Interviewer: The starting design is an antibody Fv against a bacterial HTH hxlR-type domain-containing protein.

The target reads: MVAKVEHRNRTGCPVACALDIIGDHWTLLIIRNLMFLGLHEYKEMLETEEQISSNILTLRLKMLQEAGLIASASHPESKRRKLYYLTPTGKDLIHVLVPLVLWSRRNLREHLRIPKDIDHLLETDPQAFLQETLQRLSDWERINLKTLQ

The Fv reads: VH: DVQLQESGPSLVKPSQTLSLTCSVTGDSIENLLLSWIRKFPGNRLEYMGYVYYKGKKDYNPSLKSRISITRDTSKNQYYLDLNSVTTEDTATYYCANVTFEYWGQGTLVTVSA VL: DIVLTQSPATLSVTPGNSVSLSCRASQSLYYFLHWYQQKSHESPRLLIKYEFTRLSGIPSRFRGRGRGTRFRLSINSVETEDFGMYFCQQSMDDPSTFGGGTKLEIK

Here is the predicted structure of the unmutated complex.
Amino acid sequence: MVAKVEHRNRTGCPVACALDIIGDHWTLLIIRNLMFLGLHEYKEMLETEEQISSNILTLRLKMLQEAGLIASASHPESKRRKLYYLTPTGKDLIHVLVPLVLWSRRNLREHLRIPKDIDHLLETDPQAFLQETLQRLSDWERINLKTLQ
Amino acid sequence: DVQLQESGPSLVKPSQTLSLTCSVTGDSIENLLLSWIRKFPGNRLEYMGYVYYKGKKDYNPSLKSRISITRDTSKNQYYLDLNSVTTEDTATYYCANVTFEYWGQGTLVTVSA
Amino acid sequence: DIVLTQSPATLSVTPGNSVSLSCRASQSLYYFLHWYQQKSHESPRLLIKYEFTRLSGIPSRFRGRGRGTRFRLSINSVETEDFGMYFCQQSMDDPSTFGGGTKLEIK
């Protein structure tokens, strides 16, 4: 179930409709932060190497939350801070991102820095990488999100 | 069942080359990414290096002038050569896969005159 | 190289009590921090990978938490079989490095 977002593309093309949501430079990097880097706090996302501005991050987090791809909960150690996490619809983007990573490994190899254990798994069993990533996201939620208890 | 077993001499003289073999059963070394680790007296562990997929090698910079890791897929074996050893190379040597889920039993190598 | 500093160096505990072992990194590891147990005359045994994920067969009394630069391994209600060396290890950057270890011993 995908939350409704205003679409600027009038054709109904599946690629164009997806790009209305995820087609800018920052949106998939924010998804990447949650999915692959274990970053769940606003401050952590500001401190990534890509150096997203606070104005852009704030707008994109709001847009992603309104689109139903991410949600937030109170931080267990500080009521003023939020933990952001992927919804089931947001997690489904792993089926877009893993193929994108594999395309980059095939075509942009000399530009990439990937931890050795991850790079080995992507070479030998990318489906296992995908399933392990989803499992780690689920386990993180069980540990950190009291409302799912 | 993947099993790793180190073999080689237990005593090596200073300035010689330490040569060890890691024999693998239960899977092909074409499917595994293996590394060498050593544990010094006093319990310090040191990652030594590995052979990356497609044959690339990545060695700990502290050892790069002295270390060579090679493999022979027909024998399903990995090899460690460490040149110009000193008494400071006395350690227990392990082979392990890159995720460190499978370890050999380790072999103690003493470097002594 | 990323330096991992484990503390304390030695931890004495009466079986049945709970303990927490610390590992601090010189730079952020995200969640690429792993924990090992090594008993006398044995090879290291991976307990927890990627901060909090226990390997199959590891008792639930072992729990990993933390992120970034600060990590802890907790052992609730220590059993006599738990005594030995504990190491943290990072896989975020090359070369992979280990902490200096914490010895868990009977009080």

How does it sit?

Designer: The heavy chain (H:) lies against target K116, H120 and their neighbours. The light chain (L:) reaches target F36 to L39, P115 to I118, and a helical patch of R136, D139, W140 and I143. Numbering is sequential along each chain. However plausible, these structures and binding effects are computed, not measured.

Interviewer: H:F100, in CDR-H3, has no steady target contact. Is predicted binding enhanced by H:F100→G?

Designer: Yes, enhanced, and this becomes the baseline. Glycine makes no steady contact either, but H:V98 trades target H120 for D117. Removing the ring may let the loop settle differently.

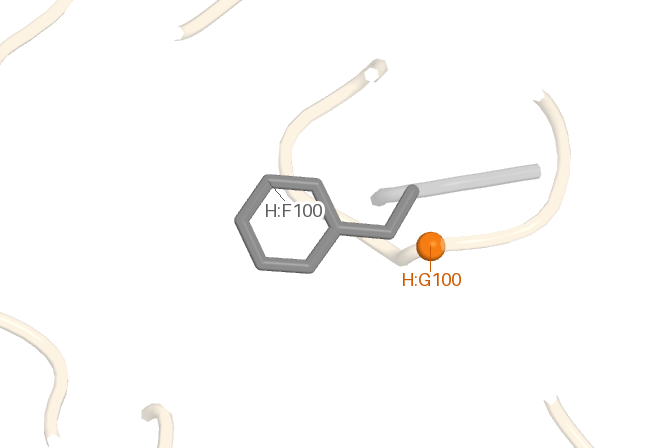
H:F100→G, with no target residue near enough to draw; close-ups show old side chains gray, new ones orange and target residues blue. Only one of the repeated predictions is pictured each time, with dashes for its possible hydrogen bonds; the text counts only contacts that most of the models share.

Interviewer: H:L33 in CDR-H1 packs against target H120, while L:S91 in CDR-L3 grazes P115 and D117. Would I regret ordering H:L33→S with L:S91→I?

Designer: Probably; predicted binding gets far worse. The serine hydrogen-bonds to H120 and the isoleucine meets D117, but H:D58 loses its salt bridge to target K116, and L:Y50 its hydrogen bond to D117. Those losses may outweigh the gains.

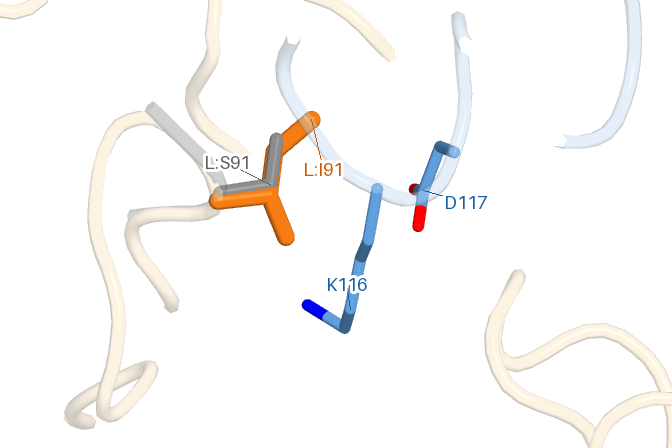
L:S91→I beside target K116 and D117.

Interviewer: In CDR-H2, H:Y52 contacts target K116 and D119, and H:Y53 contacts R109 and E123. L:F52, in CDR-L2, covers the W140 patch. Do H:Y52→D, H:Y53→S and L:F52→V together make a stronger or weaker binder?

Designer: Much weaker, by prediction. Both heavy-chain positions lose steady contact, the valine no longer reaches target R136, and H:D58's salt bridge goes. This variant alone cannot apportion the blame.

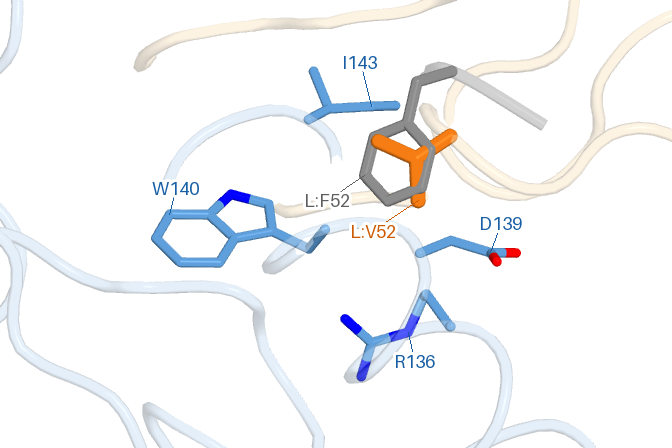
L:F52→V with target R136, D139, W140 and I143.

Interviewer: H:V98 rests on target D117. L:Y31, in CDR-L1, hydrogen-bonds to the backbone of target F36 and packs against F36 to G38 and R136. Is binding enhanced by H:V98→Y with L:Y31→V?

Designer: Yes, in the model, so both enter the baseline. The new tyrosine spans K116 and D117, while the valine only brushes F36 to G38. The ring's wider coverage may help, though neither mutation is isolated.

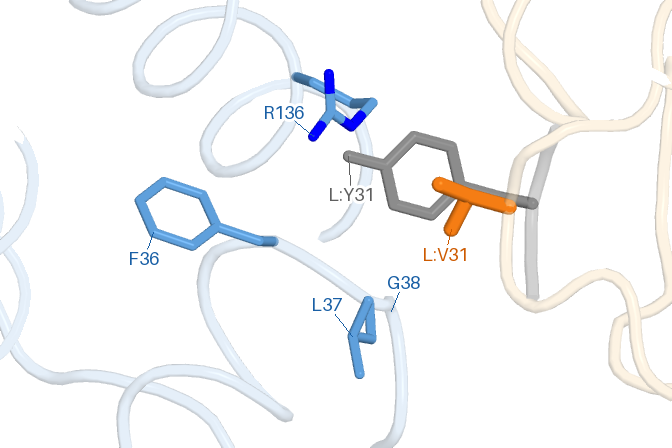
L:Y31→V with target F36, L37, G38 and R136.

Interviewer: L:F52 still lies across target R136, D139, W140 and I143. Is L:F52→S alone something I'd regret ordering?

Designer: Probably; computed binding is far worse. Serine keeps no steady contact. The tryptophan and isoleucine offer a hydrophobic surface that a phenyl ring can bury and a small polar group presumably cannot.

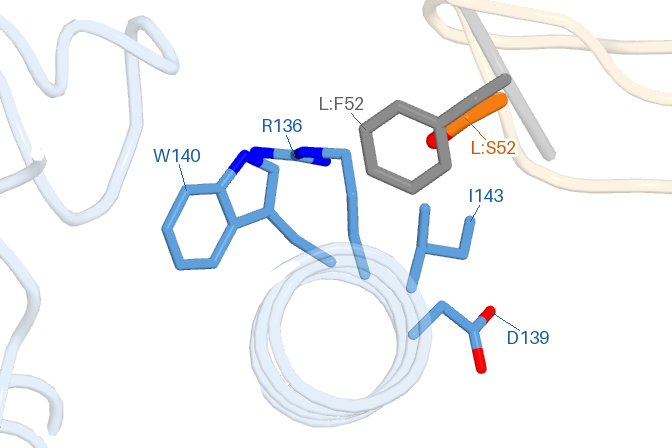
L:F52→S with target R136, D139, W140 and I143.

Interviewer: Take L:F52→N on that patch, plus H:Y98→H, where tyrosine spans target K116 and D117. Stronger or weaker?

Designer: Predicted to be much weaker. Asparagine retains only I143, and histidine only D117. New salt bridges from L:K49 to target E132 and L:R65 to E77 don't rescue it, which fits a need for hydrophobic cover.

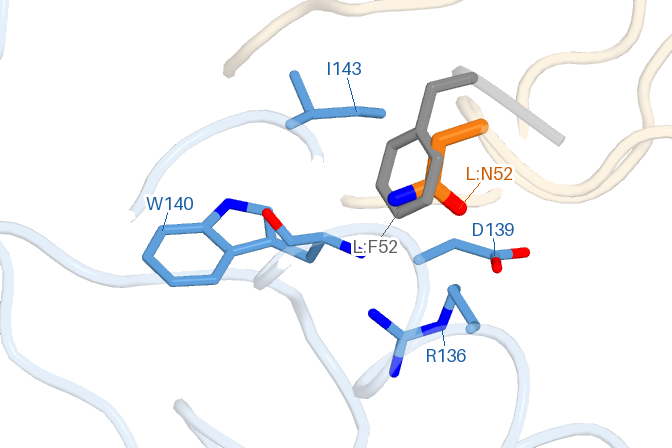
L:F52→N with target R136, D139, W140 and I143.

Interviewer: H:L32, in CDR-H1, hardly reaches target H120. Does H:L32→M enhance binding?

Designer: No, the prediction is essentially unaltered, and the baseline stays. Methionine is just as peripheral, so exchanging these hydrophobic side chains probably matters little.

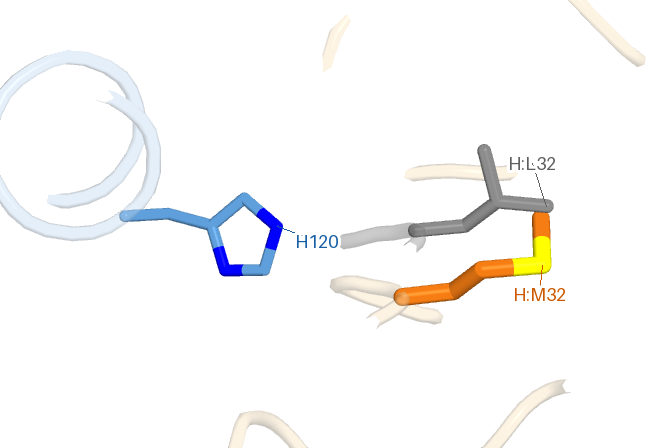
H:L32→M near target H120.

Interviewer: H:L33 now packs against target K116, D117 and H120, H:Y50 against K116, and H:T99 against D117. Would I regret H:L33→S, H:Y50→S and H:T99→D together?

Designer: Probably; modelled binding falls sharply. H:S33 hydrogen-bonds to H120 but gives up the other residues, while H:S50 and H:D99 lose steady contact. Smaller side chains likely leave gaps, and aspartate may be repelled by D117.

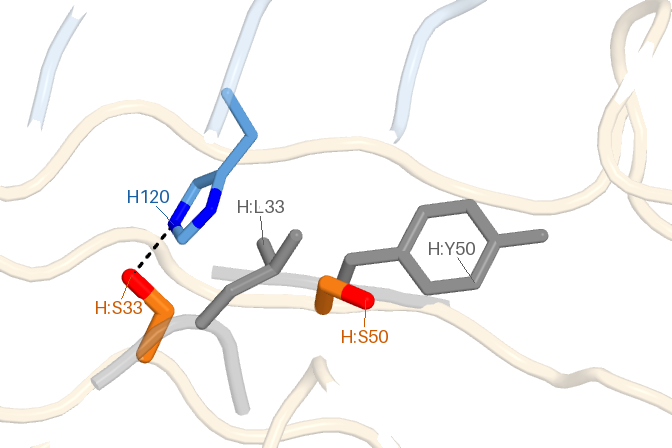
H:L33→S and H:Y50→S with target H120, the old binder laid onto the new pose.

Interviewer: H:Y50 meets target K116, L:F32 in CDR-L1 sits on P115 and I118, and L:F52 covers the W140 patch. With H:Y50→Q, L:F32→D and L:F52→V, stronger or weaker?

Designer: Far weaker in the prediction, and the pose shifts. Glutamine keeps K116, but aspartate only skims P115 and I118, and valine misses R136 and W140. Stripping aromatic rings from hydrophobic surfaces is a plausible cause.

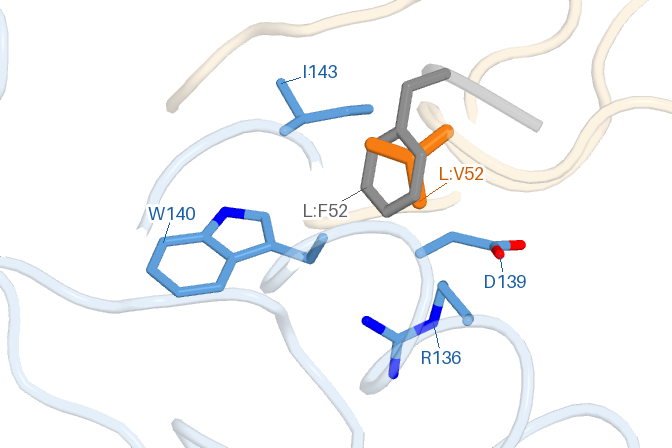
L:F52→V with target R136, D139, W140 and I143.

Interviewer: H:L32 grazes target H120, H:K54 grazes E123, and L:M92 grazes P115. Is binding enhanced by combining H:L32→M, H:K54→H and L:M92→L?

Designer: Yes, predicted binding is enhanced, and all three join the baseline. Each still only grazes the same residue, so the contacts don't explain it. The methionine alone was neutral, suggesting the other mutations or the combination matter.

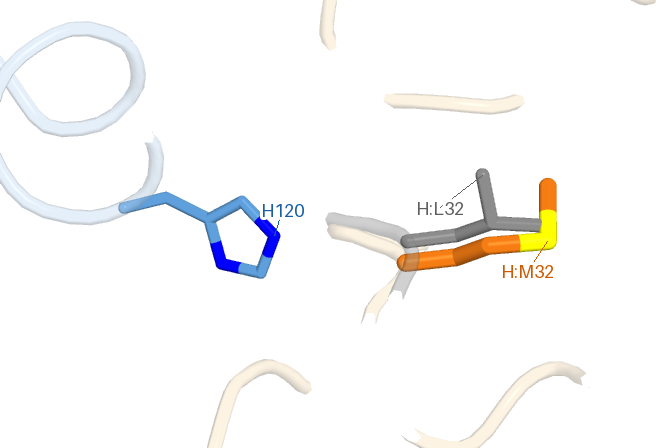
H:L32→M beside target H120.

Interviewer: H:M32 brushes target H120, H:D58 in CDR-H2 forms a salt bridge with K116, and L:Y50 in CDR-L2 hydrogen-bonds to D117 and packs against I118. Would I regret H:M32→T, H:D58→L and L:Y50→D?

Designer: Probably; binding is expected to worsen. Threonine still brushes H120, but leucine cannot pair with the lysine, and the aspartate merely skims target R136. Losing partners for K116 and D117 is the likely cost.

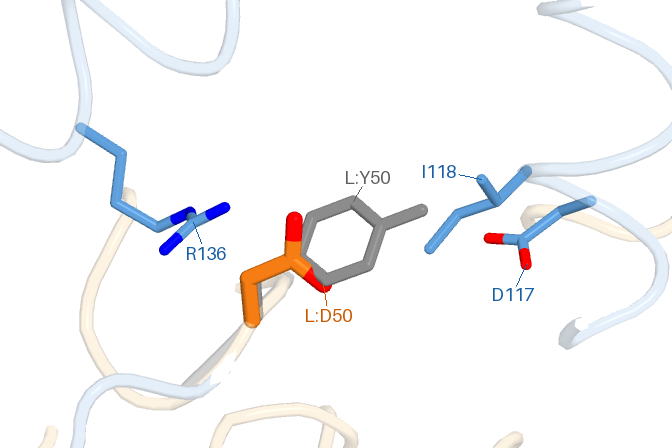
L:Y50→D with target D117, I118 and R136.

Interviewer: H:L33, H:Y52 and H:Y98 all touch target K116; H:L33 and H:Y98 also meet D117, and H:L33 reaches H120. Do H:L33→H, H:Y52→F and H:Y98→H give a stronger or weaker binder?

Designer: A much weaker one, as modelled. H:H98 keeps its contacts and adds a hydrogen bond to D117's backbone, but H:H33 and H:F52 pack only against H120. Hydrogen bonds from H:N31 and H:Y53 also disappear. Looser packing around K116 may contribute.

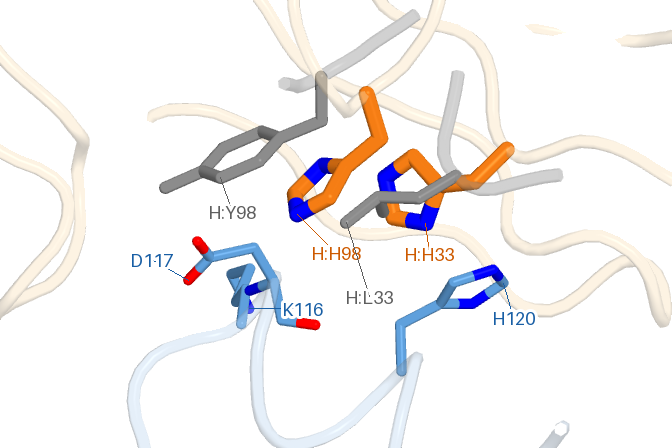
H:Y98→H and H:L33→H with target K116, D117 and H120.

Interviewer: H:N31 hydrogen-bonds through its backbone to target H120, and L:D94 in CDR-L3 forms a salt bridge with K116. Does H:N31→K with L:D94→K enhance binding?

Designer: No, predicted binding is diminished. The backbone bond survives, but L:K94 has no steady contact. Reversing a charge beside K116 probably turns attraction into repulsion.

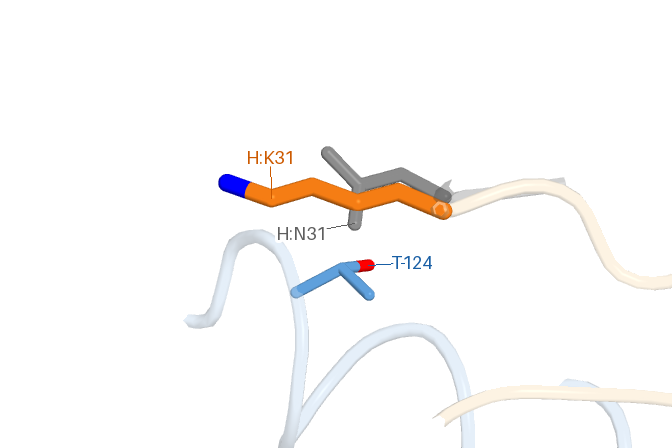
H:N31→K near target T124.

Interviewer: H:Y52 leans on target K116. H:Y53 hydrogen-bonds to R105, R109 and D119, and packs against D119, H120 and E123. Would I regret H:Y52→D with H:Y53→S?

Designer: Not really; predicted binding is about unchanged, and the baseline stays. The aspartate has no steady contact and the serine only brushes H120 and T124, though H:H54 now packs against E123. These tyrosines seem dispensable here. That points to L:F52→V when all three changed together, although the baseline differed.

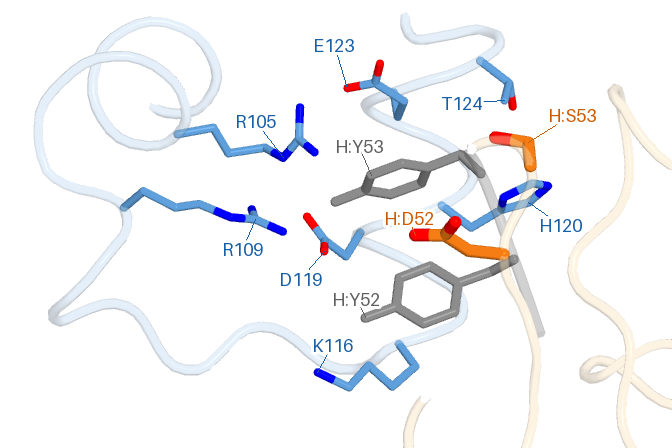
H:Y53→S and H:Y52→D with target R105, R109, K116, D119, H120, E123 and T124.

Interviewer: Which design is best overall?

Designer: The one carrying H:L32→M, H:K54→H, H:V98→Y, H:F100→G, L:Y31→V and L:M92→L. It is predicted to bind far better than the start, with a confidently modelled interface.

Its sequence is: VH: DVQLQESGPSLVKPSQTLSLTCSVTGDSIENMLLSWIRKFPGNRLEYMGYVYYHGKKDYNPSLKSRISITRDTSKNQYYLDLNSVTTEDTATYYCANYTGEYWGQGTLVTVSA VL: DIVLTQSPATLSVTPGNSVSLSCRASQSLYVFLHWYQQKSHESPRLLIKYEFTRLSGIPSRFRGRGRGTRFRLSINSVETEDFGMYFCQQSLDDPSTFGGGTKLEIK

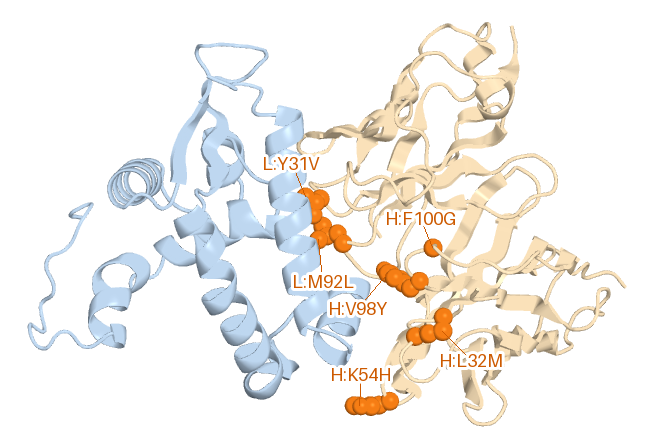
The final complex, with the target pale blue, the binder pale orange and changed side chains as orange spheres.

Interviewer: What does this target want from a binder?

Designer: Most clearly, the predictions favor a large hydrophobic ring at L:52, over target W140 and I143. They also favor glycine at H:100, though it makes no steady contact.

On evidence from combined mutations, they favor acids at H:58 and L:94 for target K116, leucine at H:33 and tyrosine at H:98 across K116 and D117, tyrosine at L:50 for D117, and phenylalanine at L:32 over P115 and I118.

They argue against shrinking those packing residues, making the hydrophobic ones polar, or putting positive charge beside K116. Extra hydrogen bonds do not appear to compensate for such losses.